The starting design was an 85-residue helical minibinder that lay with its second and third helices against the bacterial endoribonuclease YbeY. This post describes computed structures and predicted binding effects, none of them measured.

Target sequence: MSATSPHQTSTRYVRSSPRPLLESFTQESVMRKRITLLATRRIQRKAALRRLVKSVLDAQGCNKRVNIVLTDDETLRDLNERFKGRKGPTDVLAFDFEEPDFLGEVYVSLDRAREQALDYGVSEEEEIERLVLHGLLHLLGYPHTQMEPIMKRYLG

Starting binder: MSRQLSEAELRRAAERFAEEAGAQLRALLRRTSDPEALLALYKRLHKKYREQFAALAGDSDMMPVFHESMIRPVFEVLRNTPPAD

Structure prediction before any mutation:
């Protein structure tokens, strides 16, 4: 009985289906994000904003999901009147929910962020971060008197 | 087993829940502008449909789809429905 062993096991280049398991596995895990971030117009540094919100939630021990909605003055005014009974302009609104897995929603006016950024001499992205953080801290239960020192820690 | 929904089916369910929530918000807006009543209804609908969607989704990683879909009633109904007189 011969020891026939000219092995080259390399020829698995039989064309087979590609790697569907690897693709589906890596893409599917991204869908478990806690943060829904929507904007009515393009903004720069969207990933950095998402990381800021994540770092705050992690530092506060919060596992709940949150919606962050960047929109316009008309939407904020309508929300303020219809859900809060308040008239006049506003730059950020927060709606807390009393649910075990949903913290609530933060709405920010991109129009006001742009104007306020000019007034403060900062970038629009920096002002968006400030407003989002303000709304987020409100959802997390911080009183207004404590917000500025805390915001400074996260915004640097 | 008989209740395994695909991602496409779950997306359609989230859209249907958002449409149903929008219709109920619109109906209340036609009868009142009371902000406490409107906000209370929105929060109640969100909880109701979140629970129904979670039951349909099971272990699927689709809750972000639900949360995104439920934002639509806020934009479309509140902006496009005249306040009650």

On the binder's second helix, P35, L38, L39 and Y42 gathered around target F83, while K43, H46 and R50 followed an acidic stretch from target D96 to D101. The third helix set I71 and F75 against the target's strands around V69, and the binder's tail hydrogen-bonded to target R82. Each step changed the binder and was compared with the reference, the best design so far, which was initially this one.

The first step, P35L+D61E+I71L, came out far behind in the prediction. Binder P35 had rested on target F83, K84 and G85, and I71 on target L38, N67 and V69. The model could not place the variant reliably, leaving no new contacts to explain the loss.

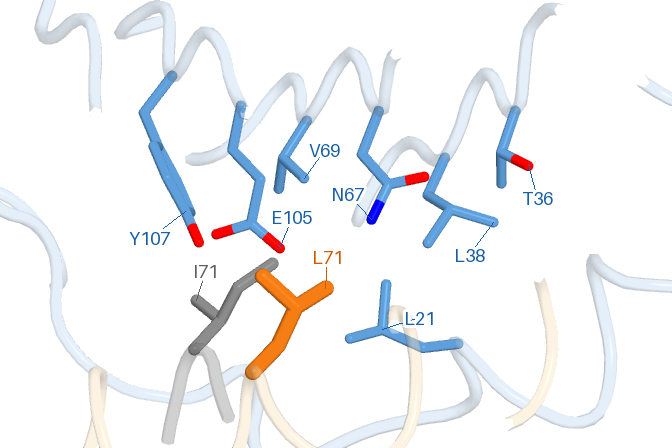
I71L beside target L38, N67 and V69, with the old side chain gray, the new one orange and target residues blue. Here and below, any dashes link polar atoms that lie close in one sampled model; the description keeps to bonds found in a majority of the models.

P35R+D61A+L78Q was expected to hurt. The binder shifted, and its long R35 reached target E81 and R82 instead of the proline's patch. Polar Q78 hydrogen-bonded to target T75, giving up the leucine's packing against target R82 and F83. Both changes plausibly loosened the hold around that ring.

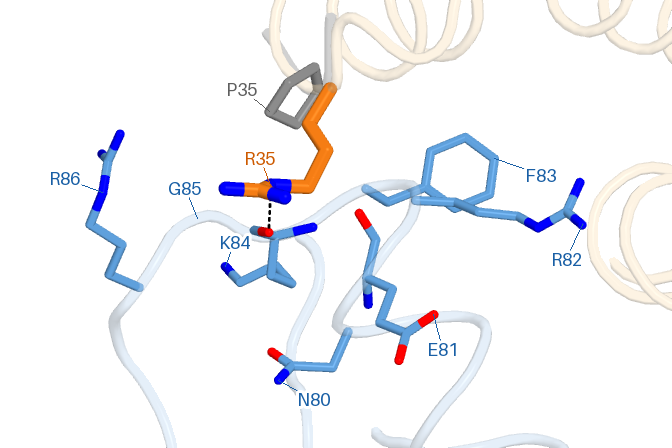
P35R near target E81, R82 and F83.

With L39E+Y42K+R50K, the binder was predicted to bind much more weakly, and no dependable pose emerged. Binder L39 and Y42 had covered target F83, F95 and F97 between them. Charged groups are costly to bury against aromatic rings, which may account for the result.

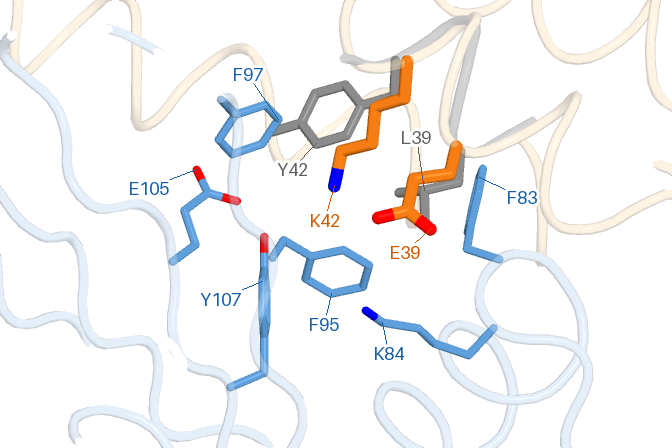
Y42K and L39E with target F83, F95 and F97.

D61P+P64T was predicted to be harmless, though no real help. Both binder positions had only grazed the target. Now P61 leaned on target M31, and T64 hydrogen-bonded to target R65 and the K33 backbone, while binder E68 left target L38. The reference stayed.

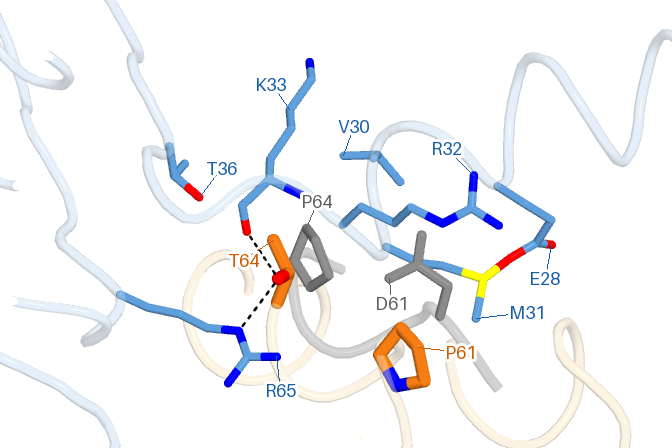
P64T and D61P near target M31, K33 and R65.

P35Y+L39F+H67R made binding less likely, by the model. Binder R67 kept the histidine's contact with target F102 and formed salt bridges to target E99 and D101, but it also sat near the like-charged target R65. In the shifted pose, binder positions 39 and 42 both lost target F83, so the new charge pairs may have come at the expense of packing.

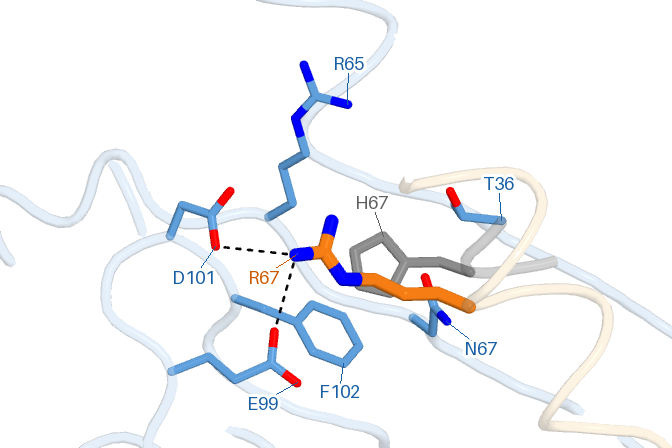
H67R among target R65, E99, D101 and F102.

The prediction put P35N+Y42Q+D61E far behind. Binder Q42 still touched target F83 and F97, but without the tyrosine's broad ring or its hydrogen bond to target E105. As the pose moved, N35 met target R82 and G85 and lost F83. The polar replacements probably covered this aromatic surface poorly.

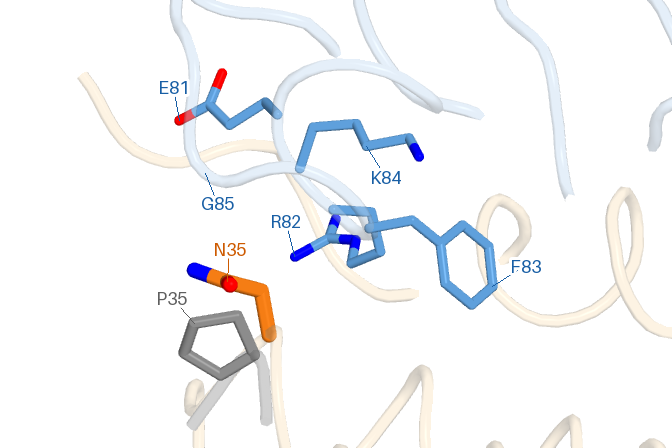
P35N near target R82, F83 and G85, with the old binder laid onto the new pose.

E68P+R79F+P82K was expected to hurt badly. Binder R79 had made a salt bridge to target D72 and a hydrogen bond to target T75, neither possible for phenylalanine. The binder docked differently, with F79 on target F83 and L93, and position 68 moved from target L38 to Y107. A proline there may also have strained the third helix.

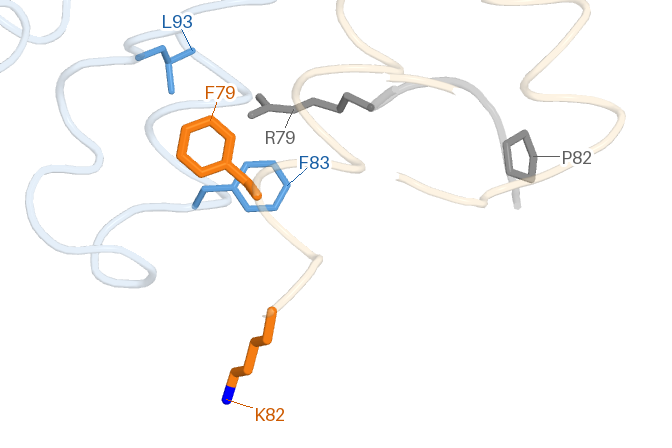
R79F and P82K with target F83 and L93, the old binder laid onto the new pose.

L39V+E68K came out about level in the prediction and was not kept. The shorter binder V39 held target F83 but no longer reached F95. Despite its reversed charge, K68 still lay on target L38 and added T36, suggesting that the glutamate's charge mattered little.

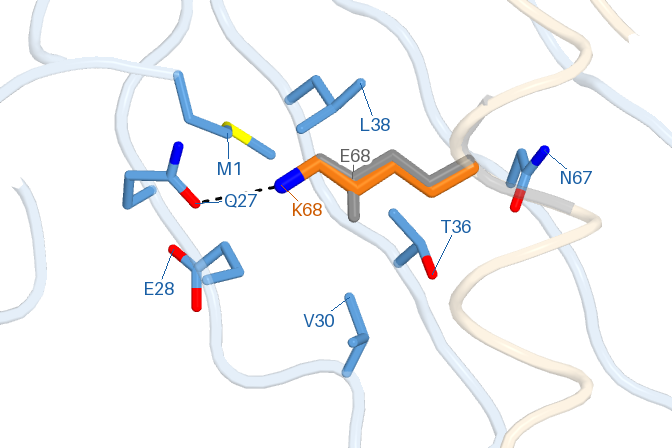
E68K beside target T36 and L38, with the old binder laid onto the new pose.

P35V+K43E+M63L was predicted to be very harmful, and the model found no trustworthy placement. Binder K43 had paired with target D96 through a salt bridge and a backbone hydrogen bond. Glutamate would set acid against acid, a likely problem, although the proline was lost at the same time.

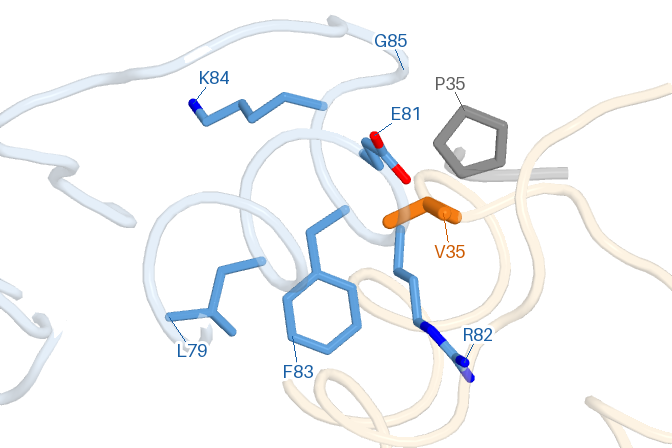
P35V near target F83, K84 and G85, with the variant laid onto the earlier design's pose.

R50G+D61F+E68D left predicted binding essentially unchanged, so the reference stood. Glycine removed binder R50's salt bridges to target E99 and D101. In a shifted pose, binder D68 gained a salt bridge to target R65 and a hydrogen bond to target T36, perhaps offsetting that loss.

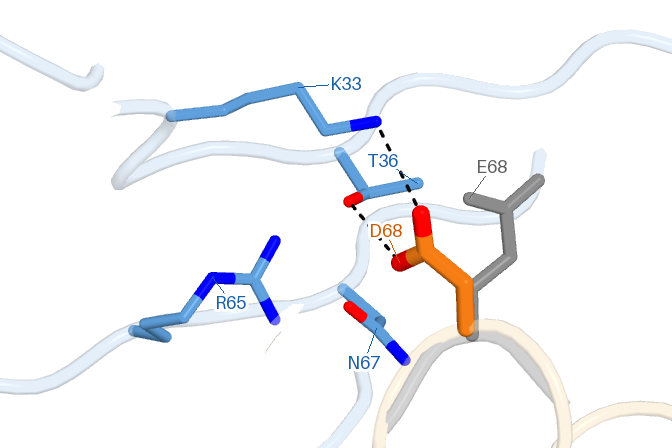
E68D beside target T36 and R65, with the old binder laid onto the new pose.

L39Y+R50K+I71N was expected neither to help nor to hurt, and was set aside. Binder Y39 preserved the leucine's packing on target F83 and F95 and added a hydrogen bond to the target D96 backbone. K50 retained the arginine's salt bridges. Polar N71 only brushed the strands where isoleucine had packed, so gains and losses may have cancelled.

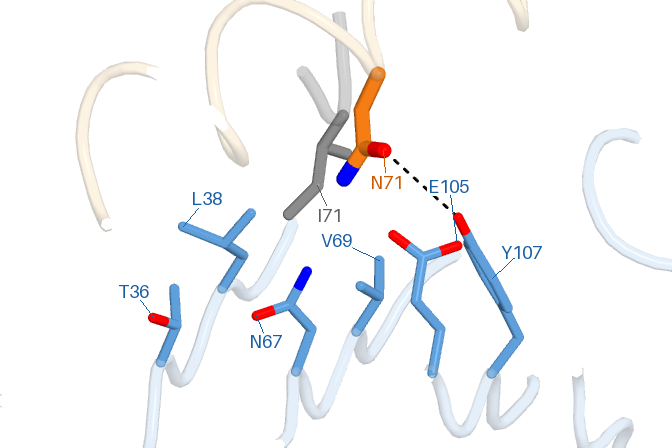
I71N near target L38, V69, E105 and Y107.

P35L+Y42F was predicted to weaken binding. Without a hydroxyl, binder F42 could not hydrogen-bond to target E105, and it slid from target F83 toward F95. Binder L35 kept only F83 from the proline's patch, and binder L38 lost that ring altogether. Either change could have caused the drift.

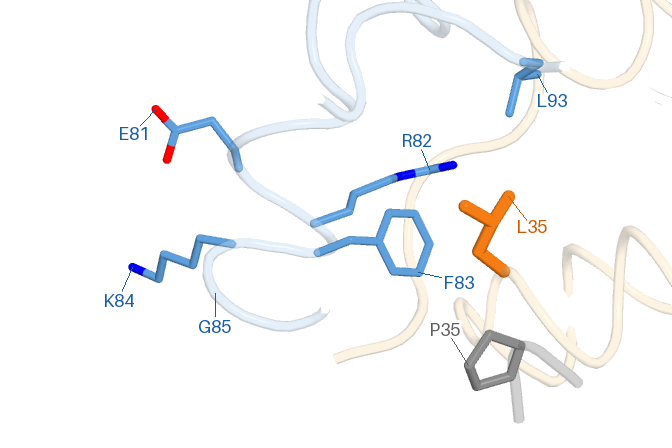
P35L near target F83, K84 and G85.

I71L+P83N came out ahead in the prediction and became the reference. Binder P83 had made no lasting contact, whereas asparagine offered its polar amide near target R82, and the residue gained a hydrogen bond to it. Binder L71 kept only target V69 among the isoleucine's partners. The new bond looked the likelier benefit, but neither change was tried alone.

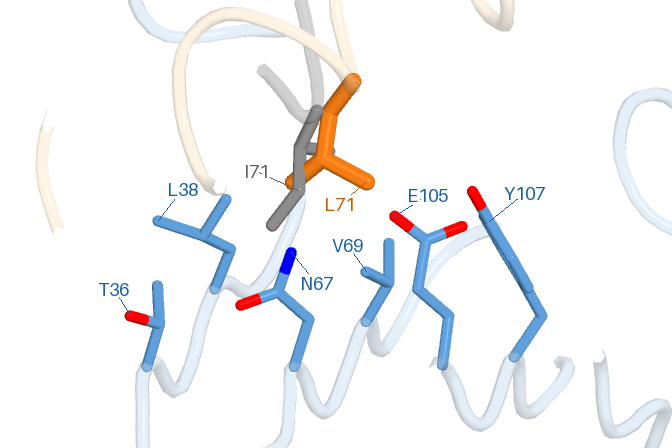
I71L facing target L38, N67 and V69.

By the model, L71F+V74S+F75Y was far less likely to bind than the new reference. Binder F71 traded target V69 for L38 and N67. Small, polar S74 lost the valine's packing on target L79 and Y107, and Y75 gave up the phenylalanine's seat on target V69 and T71. The third helix seemed to have lost much of its nonpolar fit.

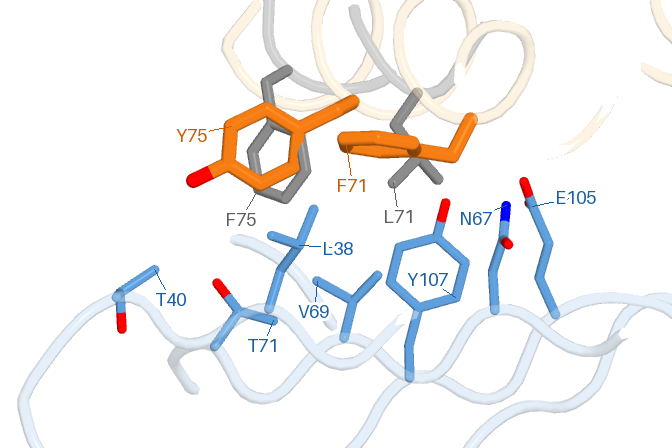
L71F and F75Y near target L38, V69 and T71.

L29M+H46Q+L71I was predicted to bind more tightly and was carried forward. Binder Q46 stayed on target F97 and F102, but its flexible amide hydrogen-bonded to target E105, where the histidine had used E99. Binder Y42 also settled against that glutamate. M29 lay on target R82 as leucine had, and the restored I71 made only light contact, pointing tentatively to position 46.

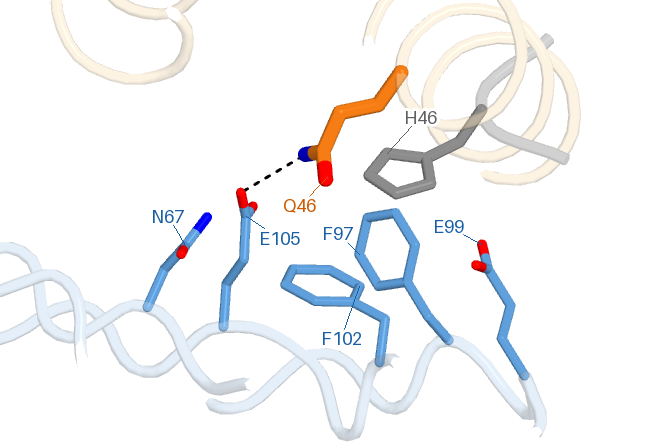
H46Q among target F97, E99, F102 and E105.

Q52R+V65A+H67F was expected to help and became the reference in turn. Binder positions 52 and 65 had no steady target contact before or after. Binder H67 had touched target T36, N67 and F102, with a hydrogen bond to N67. Phenylalanine gave up that bond and F102 but spread across target T36, L38, N67, V69 and E105. A larger nonpolar ring probably suited this partly hydrophobic strand surface, though indirect help from the other changes could not be excluded.

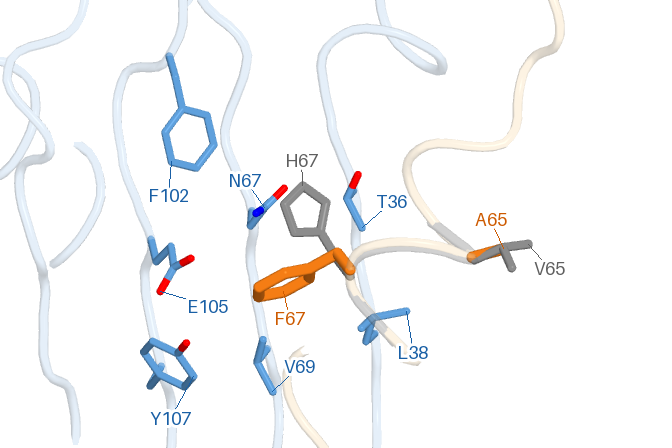
H67F and V65A with target T36, L38, N67, V69 and E105.

That design was the best overall, carrying L29M+H46Q+Q52R+V65A+H67F+P83N, with position 71 back at isoleucine. It came out far ahead of the start in the prediction, with a confidently modelled interface.

Final binder: MSRQLSEAELRRAAERFAEEAGAQLRALMRRTSDPEALLALYKRLQKKYRERFAALAGDSDMMPAFFESMIRPVFEVLRNTPNAD

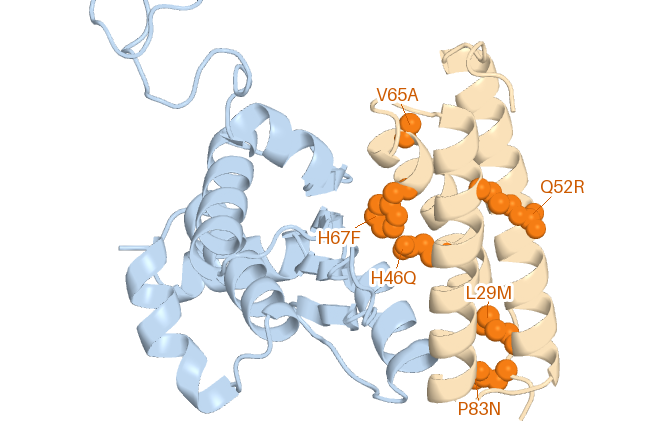
The final complex, with the target pale blue, the binder pale orange and side chains that differ from the start as orange spheres.

The predictions favor a binder that covers the aromatic patch of target F83, F95 and F97. That means proline at binder position 35, leucine at 38, a residue such as leucine, valine or tyrosine at 39, and tyrosine at 42. Every step that replaced binder P35 or Y42 fell behind, although always alongside other changes. Along the acidic edge, the model favors binder Y42 and Q46 as hydrogen-bond donors to target E105, with K43 beside target D96.

On the third helix, the predictions favor phenylalanine at binder positions 67 and 75, nonpolar residues such as V74 and L78, and R79 facing the target's acidic side chains. Isoleucine or leucine fits position 71, and asparagine at 83 can bond to target R82. Binder positions 50, 61 and 68 look more forgiving. The changes to avoid, by the model, are charges against the aromatic patch, an acid facing target D96, proline in the middle of the third helix, and polar swaps that strip away much of that helix's packing.